# Shaping a minibinder to a DUF6292 domain

How does a small helical protein grip a surface that mixes oily side chains with charged ones? Our target, a DUF6292 domain-containing protein from Actinomycetes, offers strands and loops where isoleucines and leucine lie among arginines, glutamate and histidine. Covering hydrophobic surface releases water, but burying a polar group is costly unless it finds a partner.

The target sequence: MYTDPTNRIAAGLGNYVETVARCLGEEALTTDYEANEDLAIAIIMVASRLPTITDRPLLLSWDEVNGWALRIQINDNGETIALSYLGGDVLPEAGDVRQFLEDAALGNHPGSISPPGFRHPNDQDNLERRLSHFG

The starting binder, 73 residues long: SLTISEIIDIIIEILIYILENGDDAEFIEIFKNMSKDDRELFIEILKSFVKNVDSKELEKMFNEFIEKIEKII

Computed backbone of the complex, before any changes:
Amino acid sequence: MYTDPTNRIAAGLGNYVETVARCLGEEALTTDYEANEDLAIAIIMVASRLPTITDRPLLLSWDEVNGWALRIQINDNGETIALSYLGGDVLPEAGDVRQFLEDAALGNHPGSISPPGFRHPNDQDNLERRLSHFG
Amino acid sequence: SLTISEIIDIIIEILIYILENGDDAEFIEIFKNMSKDDRELFIEILKSFVKNVDSKELEKMFNEFIEKIEKII
Repeated sequence: MYTDPTNRIAAGLGNYVETVARCLGEEALTTDYEANEDLAIAIIMVASRLPTITDRPLLLSWDEVNGWALRIQINDNGETIALSYLGGDVLPEAGDVRQFLEDAALGNHPGSISPPGFRHPNDQDNLERRLSHFG
Repeated sequence: SLTISEIIDIIIEILIYILENGDDAEFIEIFKNMSKDDRELFIEILKSFVKNVDSKELEKMFNEFIEKIEKII
């Protein structure tokens, strides 16, 4: 029986994102993720704020092309701007994601403004295999 | 001169203000008062932020601001 790779990516992504959220602890307010034939994405709303803009929610986003990014919500419709990308690896250790957020919340500027472009969407590479290790 | 961190904070505030109020006149004056080097860096960083905006309507609005300030440089 052939197993749909999209189903394995979705389960693995959920496990990975929950691992990151667990590492964040009380910082992680909500966690959402979605993986299908067109996309693999996740969002974690976080409690921390930028020290200079305390009235706007922050969130961490993940996608299969650029990995983790810190974003700020800019309106009541939920639209966001990417402030920086963690870089380095599309699936970094959860502790690296936590440190990225902590540095930003201190007013530092961790990561890069430029999206890293790790891969194309739905590339046939080792992402599915790496994600399967989280389940 | 401004640090990169200070420029980023200013850009975020400007983008939010324009979105909420539909008015950029006050920030055009702030931009005019920056040094030439700060203005060039500001535009470079601002363009990078706008490329990653989720909405075509927002992208258009912010690009219109960029067009106004590029005429100053």

All structures and binding outcomes here are computed, not measured. Each trial makes one mutation in the working design, the best binder so far.

## 1. Ile12 to Val

What happens to binding when the binder carries Ile12 to Val?

Result: Predicted binding stays about level.

In helix 1, Ile12 rests against the target's Ile53 and Leu83. Valine, one carbon shorter, keeps only Ile53, while binder Ser5 gains a hydrogen bond to the backbone of target Gly107. A small trim seems tolerable, but we keep isoleucine.

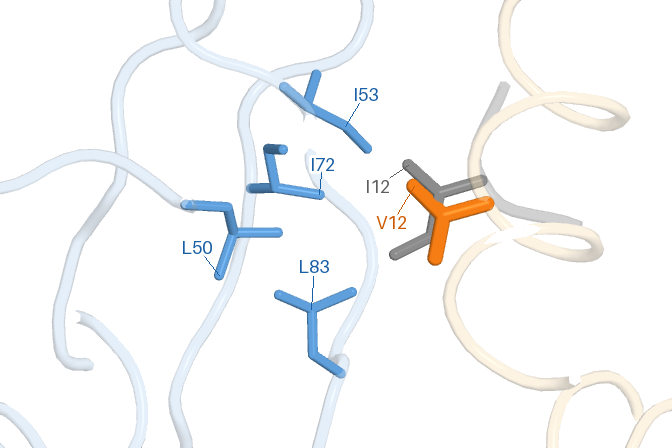
Ile12 to Val near target Leu50, Ile53, Ile72 and Leu83, with the old side chain gray, the new one orange and target residues blue. Here and below, any dashes link polar atoms that lie close in one sampled model; the text counts only contacts that most of the models share.

## 2. Leu15 to Met

Would the Leu15 to Met variant be preferred over the working design?

Result: No; neither is predicted to bind better.

Both side chains reach from helix 1 to the target's Ile81. Methionine is more flexible but similarly sized and hydrophobic, so it plausibly does the same job. Leucine stays.

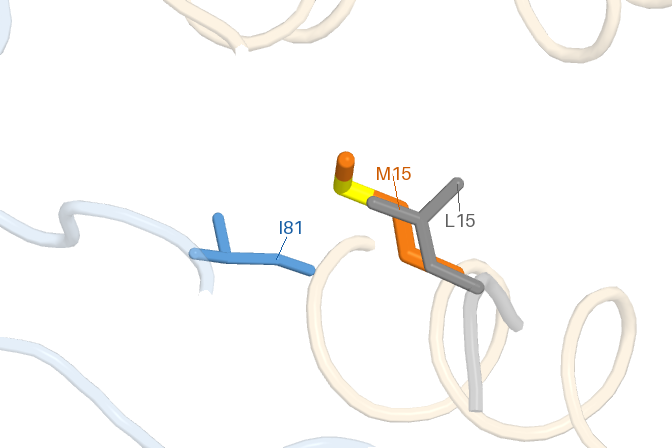
Leu15 to Met beside target Ile81.

## 3. Ser5 to His

Is the Ser5 to His variant a tighter or a looser binder?

Result: Neither; predicted affinity roughly matches the working design.

Ser5, early in helix 1, touches the target's His109. Histidine keeps that contact, lies against target Asn108 and hydrogen-bonds to its backbone. Binder Asn52 also gains a hydrogen bond to target Tyr85. The added contacts bring no clear advantage, so serine remains.

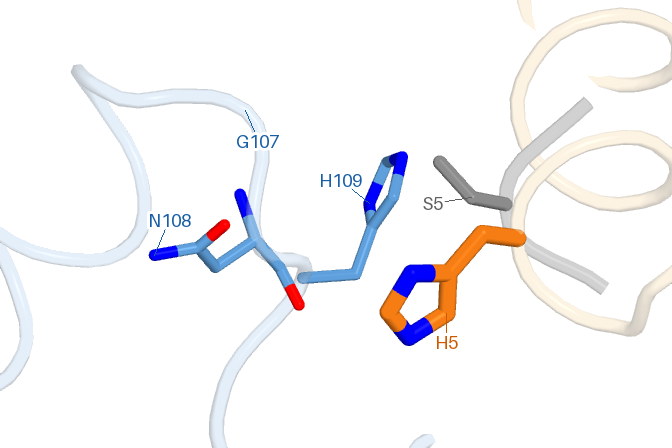
Ser5 to His with target Gly107, Asn108 and His109.

## 4. Asn52 to Ile

What is the impact of Asn52 to Ile on binding strength?

Result: Predicted binding strength decreases.

Asn52, in helix 3, only grazes the target's Arg71, Ala82, Tyr85, Ile113 and Pro115. With isoleucine, the binder has no reliable modelled placement, so we cannot read new contacts. Branching close to the backbone may fit poorly here, but that is conjecture. We retain asparagine.

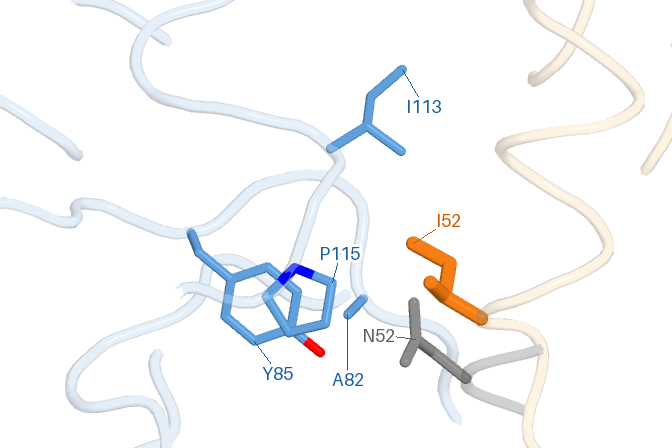
Asn52 to Ile among target Ala82, Tyr85, Ile113 and Pro115.

## 5. Ile12 to Ala

Can you tell me whether Ile12 to Ala improves affinity?

Result: No, predicted affinity drops.

Isoleucine spans the target's Ile53 and Leu83, whereas the alanine variant cannot be placed with confidence. Since valine is tolerated, we can infer that this position needs more hydrophobic bulk than a methyl group supplies. Isoleucine stays.

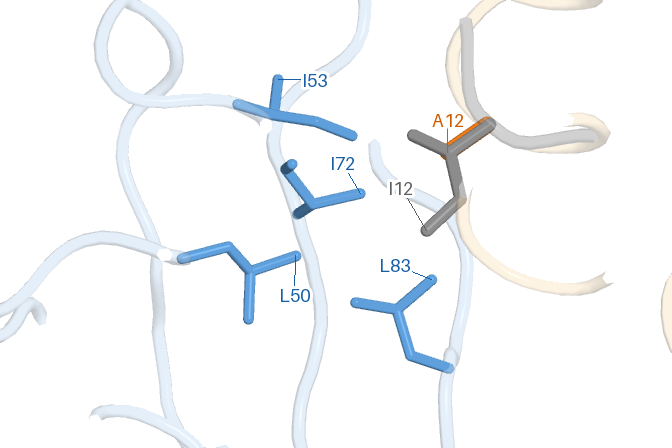
Ile12 to Ala with target Leu50, Ile53, Ile72 and Leu83.

## 6. Leu19 to Glu

What happens to binding with Leu19 to Glu?

Result: Binding is predicted to improve.

Leu19, in helix 1, leans on the target's Ile74. Glutamate instead lies against neighbouring Asn75 and hydrogen-bonds to it, while binder Asp54 gains contact with target Thr80. A carboxylate is a good acceptor for an amide, so a polar partner probably suits this loop. Glu19 enters the working design.

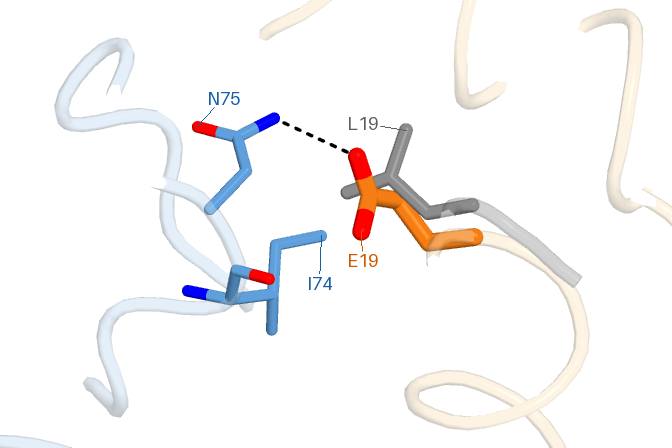
Leu19 to Glu beside target Ile74 and Asn75.

## 7. Asn52 to Tyr

Would the Asn52 to Tyr variant engage the target better?

Result: No; the two are expected to bind about equally.

Asn52 now touches the target's Pro115, as does tyrosine. Elsewhere, binder Leu15 loses target Ile81, and binder Asp54 loses its packing and backbone hydrogen bond with target Thr80, without evident cost. Size alone therefore seems not to explain the isoleucine outcome. We keep asparagine.

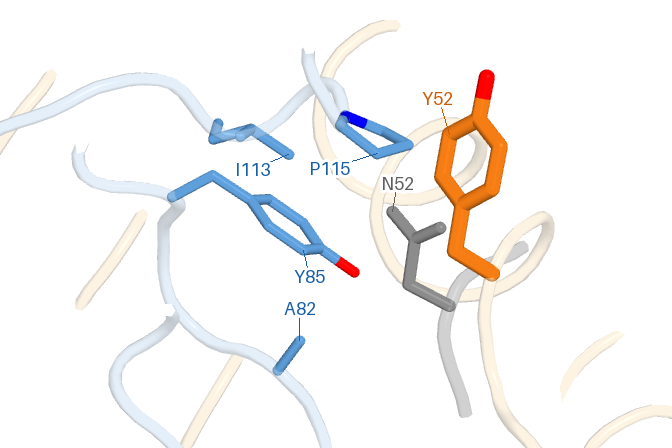
Asn52 to Tyr near target Ala82, Tyr85, Ile113 and Pro115.

## 8. Leu58 to Asn

Does Leu58 to Asn make a tighter or a looser binder?

Result: Looser, by prediction.

From helix 4, Leu58 covers the target's Ile74 and Glu79. Asparagine exchanges that packing for a hydrogen bond to Glu79, and binder Glu19 comes close to the same negative charge. The hydrogen bond apparently cannot replace a hydrophobic cover. Leucine stays.

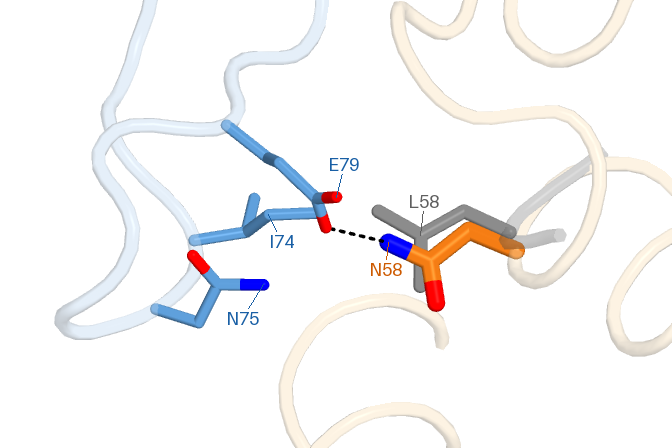
Leu58 to Asn with target Ile74, Asn75 and Glu79.

## 9. Phe49 to Asp

How does Phe49 to Asp affect binding strength?

Result: Computed binding strength decreases.

The ring of Phe49, in helix 3, lies across the target's Ala82, Leu83 and Ile113. Aspartate merely brushes Ile81 and Ala82, and binder Asn52 loses target Pro115. Binder Ser5 and Asp9 gain contacts, but these seem not to offset putting a small charged group on a nonpolar patch. We retain phenylalanine.

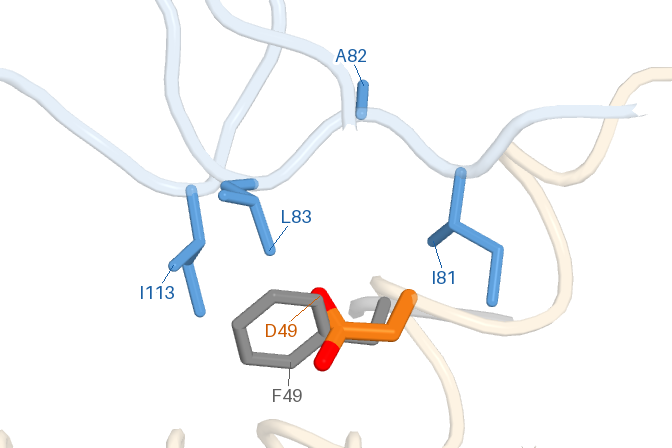
Phe49 to Asp with target Ile81, Ala82, Leu83 and Ile113.

## 10. Asp9 to Thr

Would you say Asp9 to Thr improves affinity?

Result: No, predicted affinity is steady.

Asp9, in helix 1, hydrogen-bonds to the target's His109; threonine settles against target Thr52 instead. Binder Asp54 gains a backbone-to-backbone hydrogen bond with target Thr80, and binder Phe62 meets target Ile74. Gains and losses may balance. Aspartate remains.

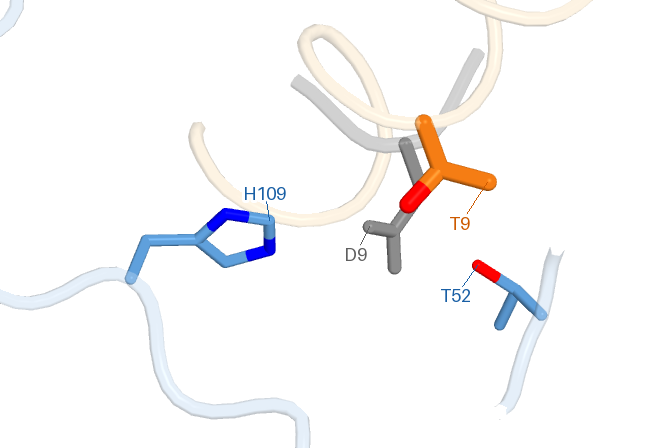
Asp9 to Thr with target Thr52 and His109.

## 11. Asp54 to Ala

What becomes of binding when the binder carries Asp54 to Ala?

Result: Binding is predicted to deteriorate.

From the loop between helices 3 and 4, Asp54 forms a salt bridge with the target's Arg71, hydrogen-bonds to Thr80 and its backbone, and nestles against Glu79 and Thr80. Alanine holds no lasting contact, and binder Asn52 loses target Pro115. The carboxylate probably anchors this loop, and we keep it.

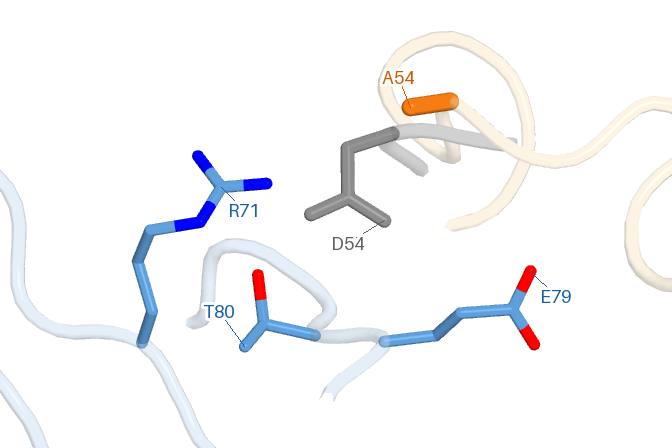
Asp54 to Ala with target Arg71, Glu79 and Thr80.

## 12. Ser5 to Asn

Would the Ser5 to Asn variant be preferred for engaging the target?

Result: Yes, it is predicted to bind better.

Ser5 now hydrogen-bonds to the target's His109; asparagine instead rests against both Asn108 and His109. Binder Asp9 gains target Thr52, while binder Asp54 and Ser55 lose some packing. Histidine reaches the same pair without benefit, albeit in an earlier design, so contacts alone do not explain the gain. Asn5 is carried forward.

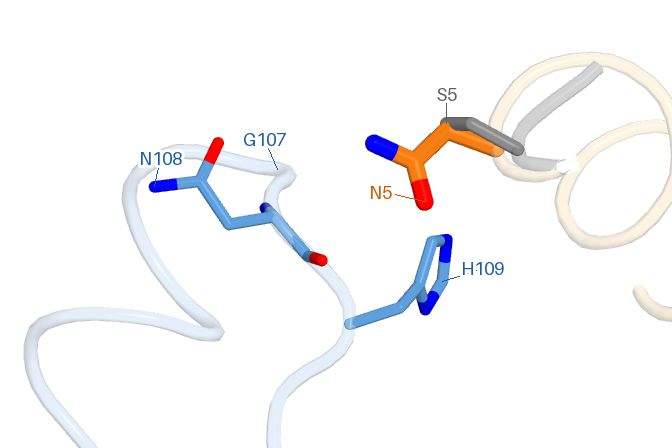
Ser5 to Asn with target Gly107, Asn108 and His109.

## 13. Leu58 to Arg

Relative to the working design, is Leu58 to Arg tighter or looser?

Result: Much looser, in the prediction.

Leucine contacts the target's Ile74 and Glu79. Arginine keeps Ile74 and makes a salt bridge with Glu79, but its neighbours suffer: binder Leu15 loses target Ile81, Glu19 its packing with Asn75, and Ser55 its hydrogen bond to Glu79. Taken with asparagine, this suggests a place for a compact hydrophobic side chain. Leucine stays.

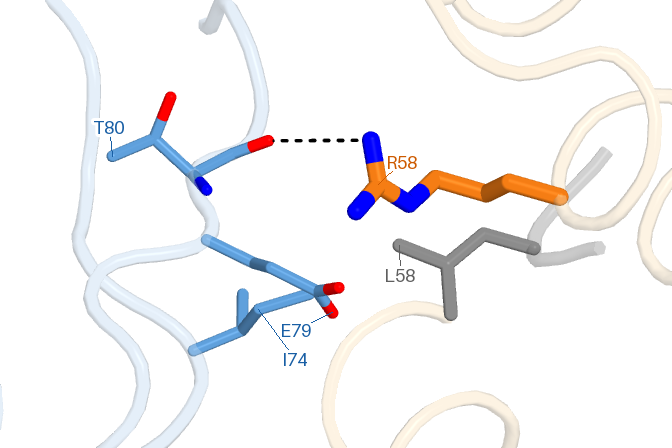
Leu58 to Arg with target Ile74, Glu79 and Thr80.

## 14. Glu19 to Asp

What does Glu19 to Asp do to binding strength?

Result: Predicted binding strength is essentially unaffected.

Both acids touch and hydrogen-bond to the target's Asn75, and both sit near the like charge of its Glu79. Binder Asp54, Ser55 and Phe62 add packing without clear benefit. The carboxylate seems to matter more than its reach. We keep glutamate.

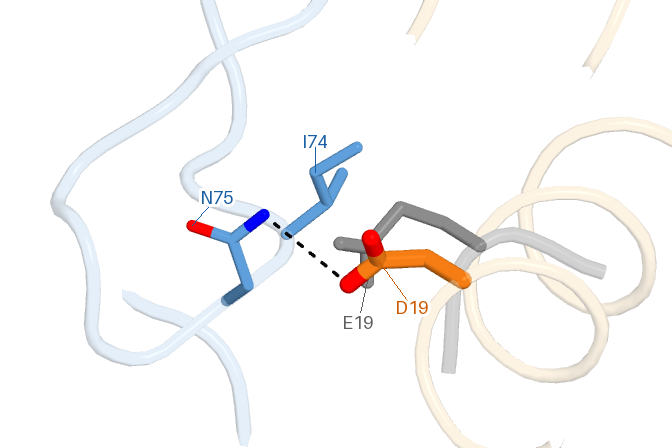
Glu19 to Asp beside target Ile74 and Asn75.

## 15. Asp9 to Val

Can you tell me whether Asp9 to Val raises affinity?

Result: No, modelled affinity drops.

Asp9 now touches the target's Thr52 and hydrogen-bonds to His109; valine only skims Thr52. Binder Asn5 loses His109 and binder Ile16 loses target Ile53, although binder Asn52 and Asp54 gain contacts. Similarly shaped threonine is tolerated, so a polar group may help seat helix 1. Aspartate stays.

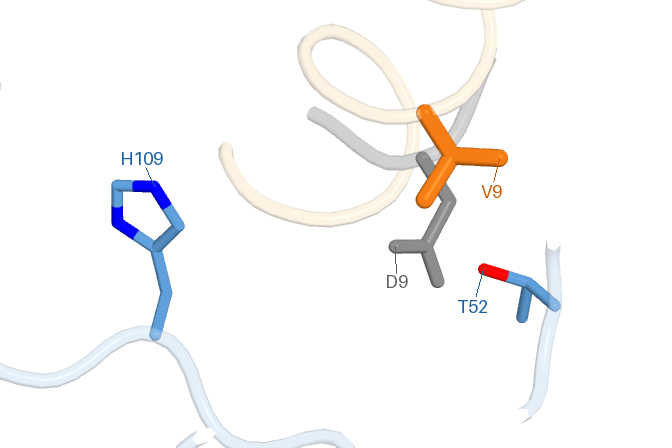
Asp9 to Val with target Thr52 and His109.

## 16. Ser55 to Lys

What happens to binding with Ser55 to Lys?

Result: Predicted binding stays about level.

Ser55, in the binder's loop, hydrogen-bonds to the target's Glu79. Lysine lies along that glutamate and forms a salt bridge. Competition from water may leave the charge pair worth no more than the hydrogen bond. Serine remains.

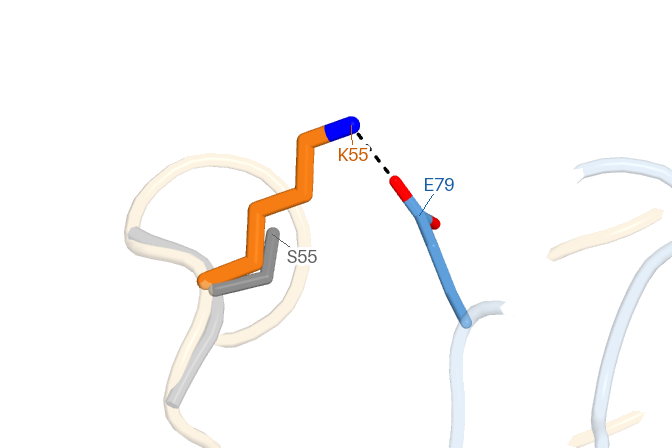
Ser55 to Lys beside target Glu79.

## 17. Ile8 to Lys

Would the Ile8 to Lys variant be preferred over the working design?

Result: Yes, it is predicted to bind far better.

Ile8, in helix 1, touches the target's His109. Lysine reaches Ile113 as well, with no salt bridge seen. Binder Asn52 leaves target Pro115 for Ala82, gaining packing and hydrogen bonds, including one between backbones. Lysine's long hydrocarbon stem may cover more surface while its charge stays in water, and the Asn52 shift may contribute. Lys8 is kept.

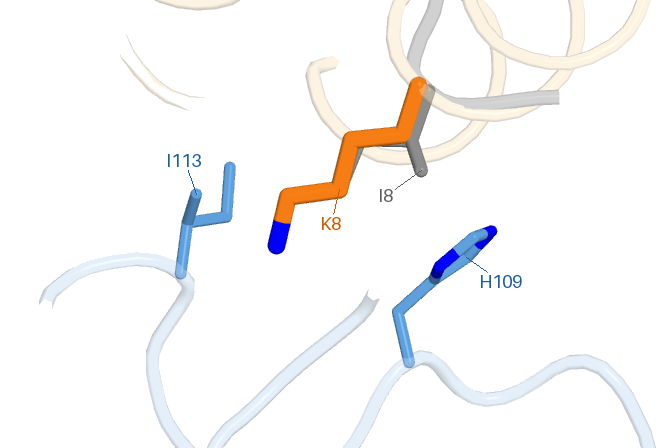
Ile8 to Lys with target His109 and Ile113.

## What does this target want?

The best design combines Leu19 to Glu, Ser5 to Asn and Ile8 to Lys. It is predicted to bind far better than the start, with a confidently modelled interface.

The final sequence: SLTINEIKDIIIEILIYIEENGDDAEFIEIFKNMSKDDRELFIEILKSFVKNVDSKELEKMFNEFIEKIEKII

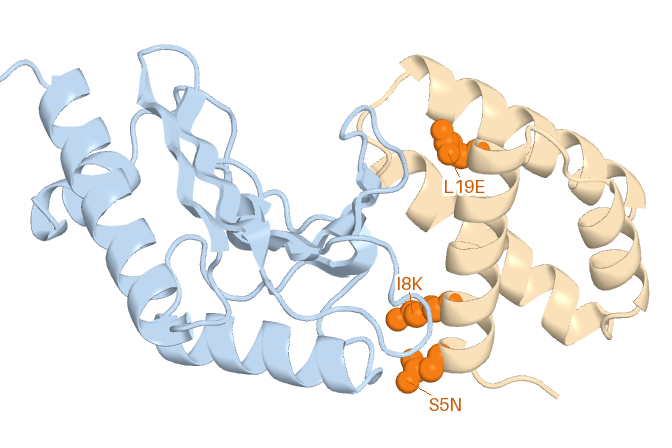
The whole final complex, target pale blue and binder pale orange, with side chains that differ from the start as orange spheres.

The predictions favor a hydrophobic centre: binder Ile12 or valine against target Ile53, Leu15 or methionine against Ile81, Phe49 across Leu83 and Ile113, and Leu58 over Ile74. Binder Ile16 on the same surface and Glu20 paired with target Arg56 persist, though neither is tested by mutation.

Around that centre, they favor well-placed polar groups: binder Asp54 at target Arg71 and Thr80, an acid at position 19 for Asn75, and Asn5, Lys8 and Asp9 around His109. Threonine is tolerated at binder position 9, tyrosine at 52 and lysine at 55.

They disfavor alanine at binder positions 12 and 54, aspartate at 49, valine at 9 and isoleucine at 52. Above all, they argue against trading Leu58 for a polar side chain, even one that offers a salt bridge.